User: The target is the small ribosomal subunit protein bS6 from an unclassified Zixibacteria bacterium, and the binder is a nanobody.

Target: MEQKEVIGGEKLRIYETIFVLDPSLDEHAIQKEIEKVEQLIINHQGRIIKNEKWGMKKFAYPIKKKLQGYYTLVYFEGAGNIPTELERSYELNESCLRYLTVVSEEKGKQPEGEENKEVVKTNASPSE

Starting binder: QVQLVETGGGLVQAGGSLRLSCATSGFDLRRAVLGWYRQAPGKERELVASILGRSRIEYADSVKGRFTISRDNAKNTISLEMNSLKPDDTAVYYCNIEPMSPDGEDNWGQGTQVTVSS

What is the site like?

Advisor: It is mostly a face of beta strands, where the target's hydrophobic Ile18, Trp54, Tyr71 and Leu100 lie among the charged Glu16, Lys57 and Arg98, with a loop from Phe59 to Tyr61 alongside. Numbering is sequential along each chain, with no antibody scheme. All structures and outcomes here are computed predictions, unconfirmed by experiment.

User: The binder's Arg31, in CDR1, forms a salt bridge with the target's Glu16, and its Gly53, in CDR2, grazes target Tyr99 and Leu100. How would binding shift with Arg31Leu + Gly53Ser?

Advisor: It would likely weaken, so the start remains the running best. No reliable pose emerges. Leucine cannot pair with a carboxylate, and serine may crowd a spot occupied by glycine, so either could be responsible.

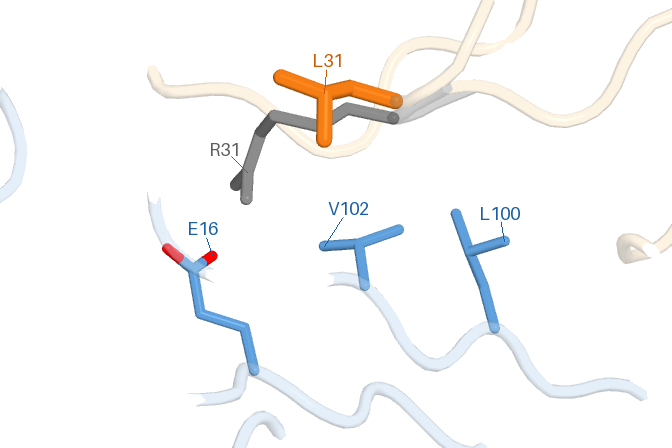
Arg31Leu on the earlier pose near Glu16, Leu100 and Val102, with the old side chain gray, the new one orange and target residues blue. Each close-up shows one of several predicted models, with close polar atoms joined by dashes; the text goes by what most predictions agree on, which may be fewer bonds.

User: Evaluate Gly53Ile + Asn96Ser: better, worse or equivalent? The binder's Gly53 brushes target Tyr99 and Leu100, and Asn96, in CDR3, lightly touches target Ala60.

Advisor: A worse binder, by prediction, again with no dependable placement. Isoleucine may need more room than position 53 offers, though Asn96Ser could contribute.

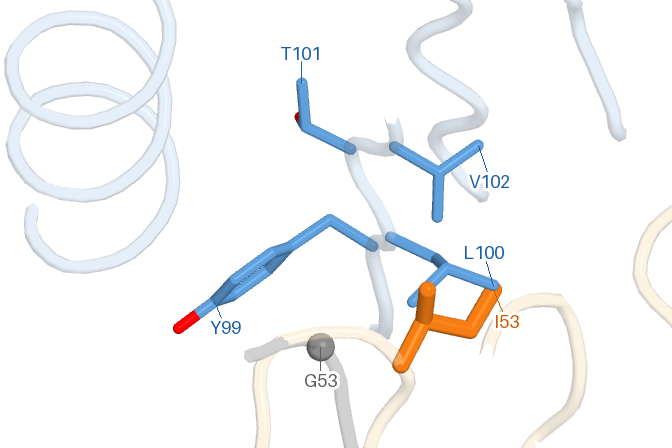
Gly53Ile on the earlier pose, near target Tyr99, Leu100 and Thr101.

User: Would Arg31Tyr + Met100Ile compromise the hold? Arg31 pairs with target Glu16, and Met100, in CDR3, rests against target Ile18, Tyr71 and Leu100.

Advisor: Yes, it likely would, and the pose is uncertain. Tyrosine gives up the positive charge, while the shorter, branched isoleucine may fit the hydrophobic patch less well than methionine.

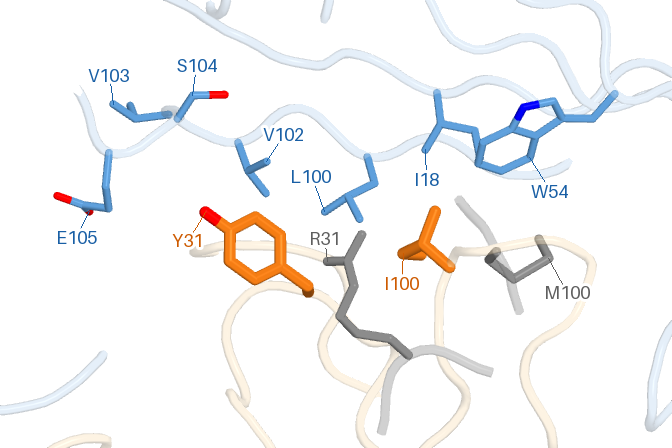
Met100Ile and Arg31Tyr, with target Ile18, Trp54, Leu100 and Val102.

User: Is Met100Glu + Pro102Trp favourable? Met100 covers that same patch, and its CDR3 neighbour Pro102 lies against target Trp54.

Advisor: No, it is predicted to be unfavourable, with no trustworthy pose. Glutamate would bring a charge onto a greasy surface, and tryptophan replaces a compact ring that restrains the loop. Either may be costly.

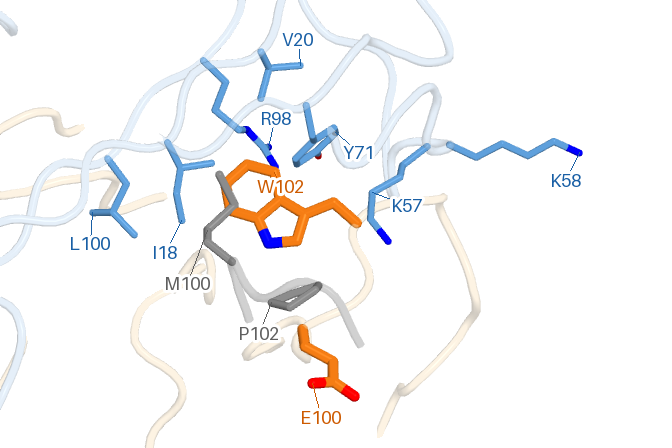
Met100Glu and Pro102Trp on the earlier pose, near target Ile18, Lys57, Tyr71 and Leu100.

User: Does Leu52Ile + Arg54Ala make a weaker binder? In CDR2, Leu52 leans on target Arg98, while Arg54 only skims target Pro83, Thr84, Glu87 and Thr101.

Advisor: No, it is predicted to be far stronger, and this design becomes the running best. Ile52 touches both Arg98 and Leu100 of the target, and Ala54 makes no lasting contact.

The pose shifts. The binder's Arg56 trades its packing and salt bridge with target Glu91 for a hydrogen bond to the backbone of target Tyr99. The binder's Glu98 loses its hydrogen bond to target Tyr71 but settles against target Ala60, bonding to its backbone. Shedding a long, little-used arginine and reshaping position 52 may let the binder seat better, though neither substitution can be credited alone.

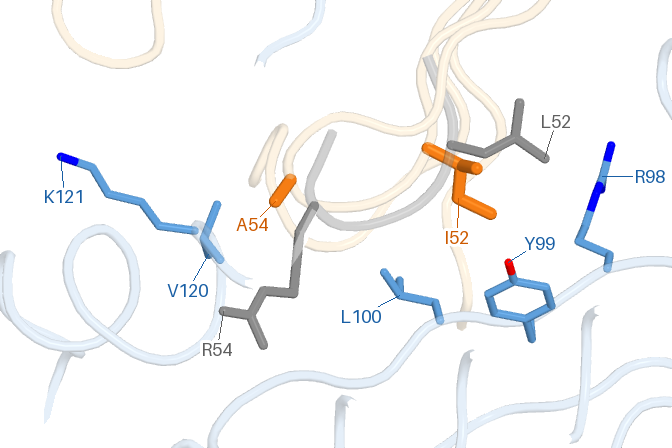
Leu52Ile and Arg54Ala, with the old binder laid onto the new pose, near target Arg98, Tyr99 and Leu100.

User: On this new running best, how would binding shift with Ala32Gly + Gly53Leu? Both binder residues just graze target Leu100.

Advisor: It would probably weaken greatly, and no convincing pose is found. Glycine could loosen CDR1, and leucine is another side chain where there may be little room for one.

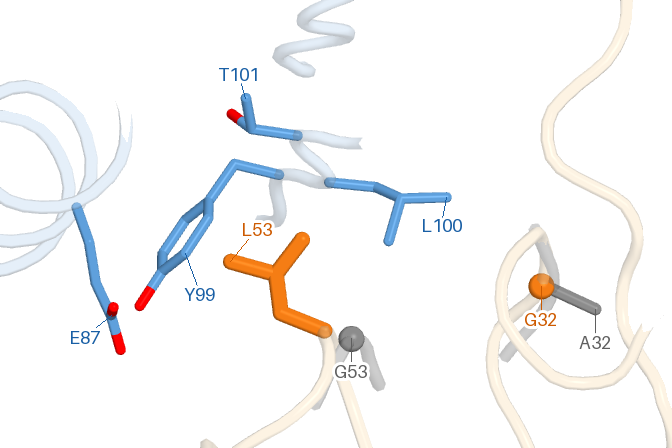
Gly53Leu and Ala32Gly, with target Glu87, Tyr99 and Leu100.

User: Evaluate Gly53Ile + Ile57Met. Gly53 brushes target Leu100, and Ile57, also in CDR2, has no consistent contact.

Advisor: A much worse binder is predicted, without a reliable pose. Serine, leucine and isoleucine at position 53 all accompany this result, beside different partner substitutions. That suggests the loop needs glycine's small size or backbone freedom.

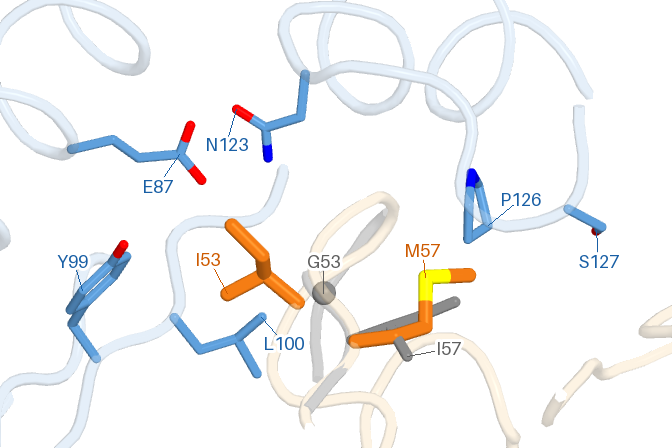
Gly53Ile and Ile57Met on the earlier pose, near target Glu87, Tyr99 and Leu100.

User: Would Ser55Asn + Pro102Leu compromise the hold? Ser55, in CDR2, makes no steady contact. Pro102 rests on target Trp54 and has a backbone hydrogen bond to target Lys57.

Advisor: Yes, probably. The pose shifts, yet Leu102 keeps both interactions and Asn55 stays clear of the target, so the contacts do not explain the loss. Proline's stiffness may matter.

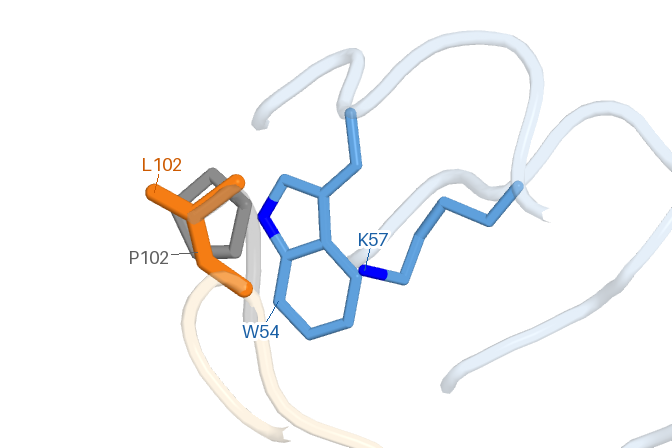
Pro102Leu, with target Trp54 and Lys57.

User: Is Arg31Lys + Ser55Val favourable? Arg31 now both pairs with target Glu16 and lies against target Val102, while Ser55 has no regular partner.

Advisor: No, it is predicted to be strongly unfavourable. Lys31 keeps the salt bridge but loses the Val102 contact, and Val55 gains none. The binder shifts, and its Arg56 loses the bond to target Tyr99's backbone. Charge alone may not replace arginine's reach and flat end, although valine could also disturb CDR2.

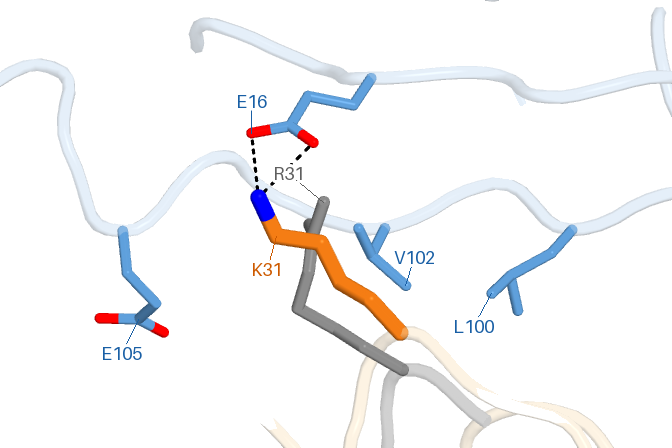
Arg31Lys, with target Glu16, Leu100 and Val102.

User: Does Arg31Glu + Arg56Val make a weaker binder? Arg31 engages target Glu16 and Val102. Arg56, in CDR2, lies along target Tyr99 and hydrogen bonds to it, backbone included.

Advisor: Yes, far weaker by prediction, and the placement is uncertain. Glu31 would probably repel target Glu16, and valine's side chain cannot make arginine's hydrogen bonds.

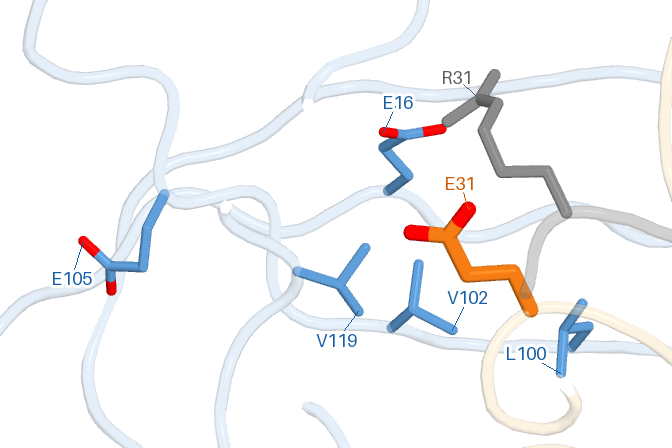
Arg31Glu, with target Glu16, Val102 and Glu105.

User: How would binding shift with Arg31Glu + Arg56His, replacing the same arginines that meet target Glu16, Val102 and Tyr99?

Advisor: It would likely weaken sharply, again with no credible pose. Histidine can hydrogen bond but is shorter than arginine. Since both designs reverse the charge at 31, they reveal little about position 56 itself.

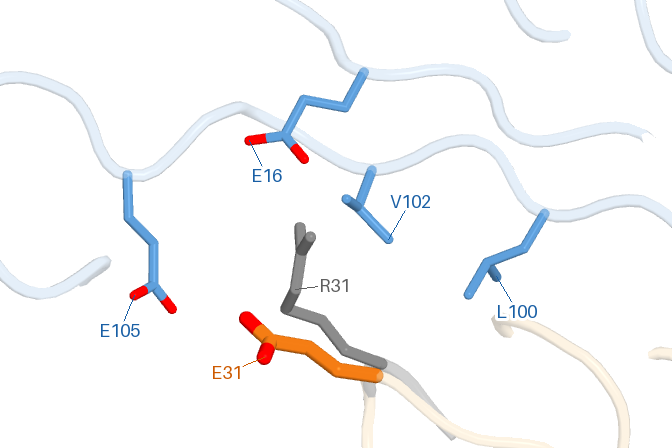
Arg31Glu on the earlier pose, near target Glu16, Leu100 and Val102.

User: Evaluate Arg31Tyr + Pro102Gln. Arg31 meets target Glu16 and Val102, and Pro102 meets target Trp54 and Lys57.

Advisor: A much worse binder, as modelled. Tyr31 still touches Val102 but has no salt bridge, and Gln102 stays on Trp54 without the backbone bond to Lys57. The pose shifts, and the binder's Ile52 leaves target Arg98. Losing polar anchors in both loops plausibly explains the drop.

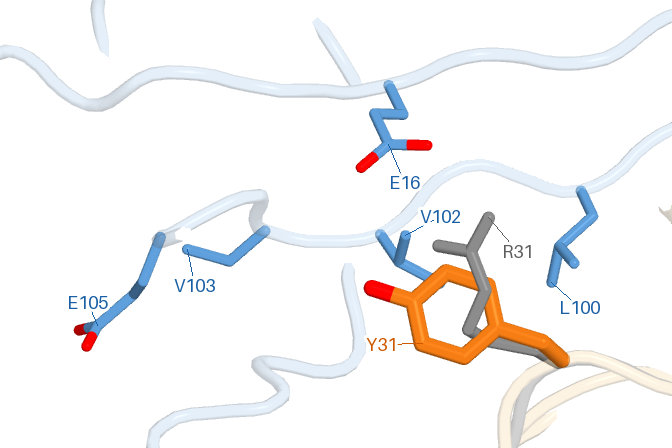
Arg31Tyr, with target Glu16, Leu100 and Val102.

User: Would Met100Phe + Glu105Gly compromise the hold? Met100 sits against target Ile18, Tyr71, Arg98 and Leu100. The binder's Glu105, in CDR3, has no stable contact.

Advisor: Unlikely; the hold would probably tighten, and this design becomes the running best. Phe100 meets the same residues, and Gly105 has no steady partner. The pose shifts, with the binder's Ile52 leaving target Arg98 and its Arg56 losing a hydrogen bond to target Tyr99 but keeping the one to the backbone.

A broad aromatic ring may fill this patch better than methionine, isoleucine or glutamate. However, glycine also removes a charge and frees the loop, so the gain belongs to the pair.

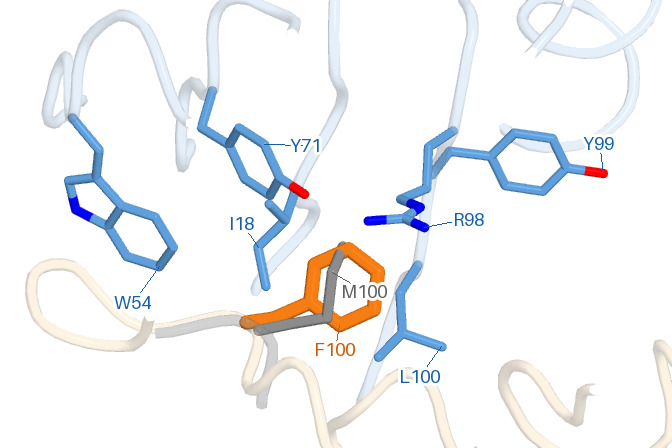
Met100Phe, with target Ile18, Tyr71, Arg98 and Leu100.

User: From there, is Arg30Trp + Glu98Trp favourable? Arg30, in CDR1, skims target Leu100 and Val102. The binder's Glu98, in CDR3, touches target Phe59 and Ala60, bonds to Ala60's backbone and forms a salt bridge with target Arg98.

Advisor: No, it is predicted to be very unfavourable. The binder adopts a different pose, with Trp30 on target Val119 and Trp98 against target Val20, Arg98, Tyr99 and Leu100. This new packing apparently cannot replace the acid's salt bridge and hydrogen bond, though Trp30 may share the blame.

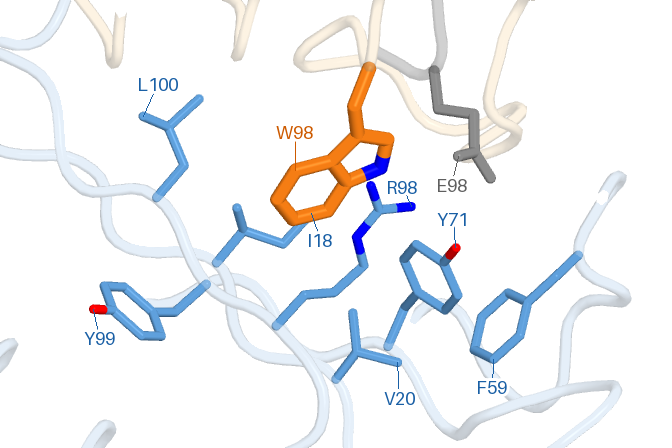
Glu98Trp, with target Val20, Phe59, Arg98 and Leu100.

User: Does Arg31Leu + Pro102Lys make a weaker binder? Arg31 pairs with target Glu16, and Pro102 touches target Trp54 and bonds through its backbone to target Lys57.

Advisor: Yes, a weaker one is expected, so the running best stands. Leu31 rests on target Val102, while Lys102 keeps proline's contacts. In the shifted pose, the binder's Ser101 and Gly104 add backbone hydrogen bonds to target Lys57. These seem not to offset losing the salt bridge and proline's rigidity.

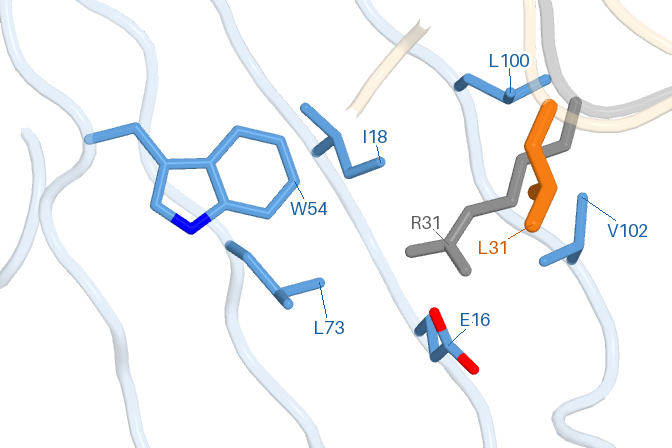
Arg31Leu, with target Glu16, Leu100 and Val102.

User: How would binding shift with Ser50Ile + Ser101Met? Ser50, in CDR2, has no steady contact, and Ser101, in CDR3, grazes target Trp54 and Lys57.

Advisor: It would likely weaken greatly, and neither substitution is kept. Ile50 gains no contact, and Met101 still only grazes the same residues. The pose shifts, and the binder's Arg56 loses its bond to target Tyr99's backbone. The added bulk may unseat the binder without offering useful packing.

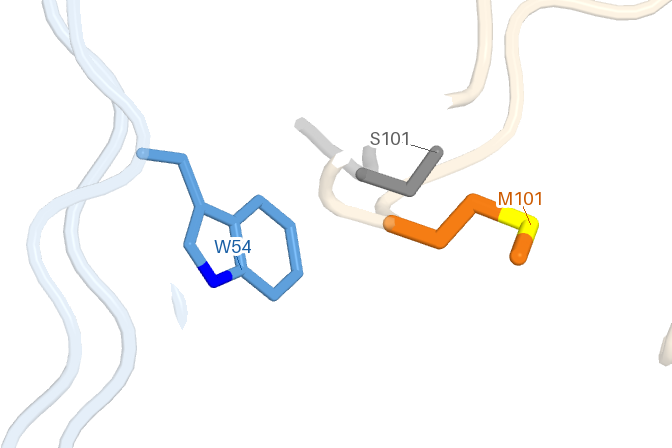
Ser101Met beside target Trp54, with the old binder laid onto the new pose.

User: Which design is best overall?

Advisor: The one carrying Leu52Ile + Arg54Ala + Met100Phe + Glu105Gly. It is predicted to bind far better than the start, with a confidently modelled interface.

Final binder: QVQLVETGGGLVQAGGSLRLSCATSGFDLRRAVLGWYRQAPGKERELVASIIGASRIEYADSVKGRFTISRDNAKNTISLEMNSLKPDDTAVYYCNIEPFSPDGGDNWGQGTQVTVSS

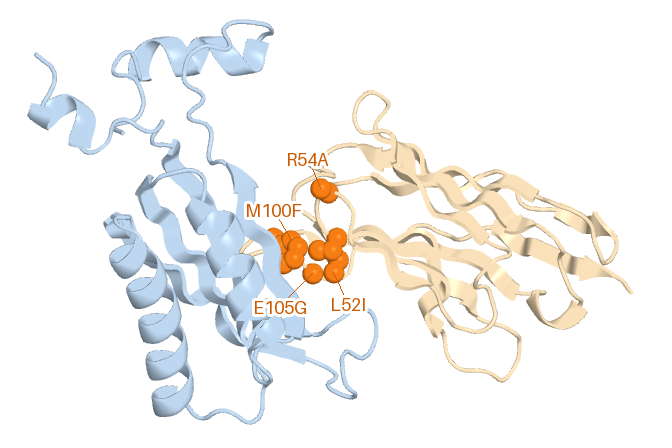
The final complex, with the target pale blue, the binder pale orange and the side chains that differ from the start as orange spheres.

User: What does this target want from a binder?

Advisor: The predictions favor a hydrophobic centre ringed by polar anchors. Binder position 100 suits a broad nonpolar side chain, here phenylalanine, over target Ile18, Tyr71 and Leu100. Around it, Arg31 pairs with target Glu16, Glu98 engages target Arg98 and Ala60's backbone, Arg56 bonds to target Tyr99's backbone, and Pro102 meets target Trp54 and Lys57. The binder's Val33 adds packing on target Arg98, as its framework Tyr37 and Leu47 do on target Tyr61.

They also favor keeping Gly53, and carrying Ile52 with Ala54 and Gly105 with Phe100. They argue against replacing Arg31, even with lysine, or Pro102, against an acid at 100, against tryptophans at 30 and 98, and against enlarging the serines at 50, 55 and 101. Because every design changes two positions at once, each single-position preference remains an inference.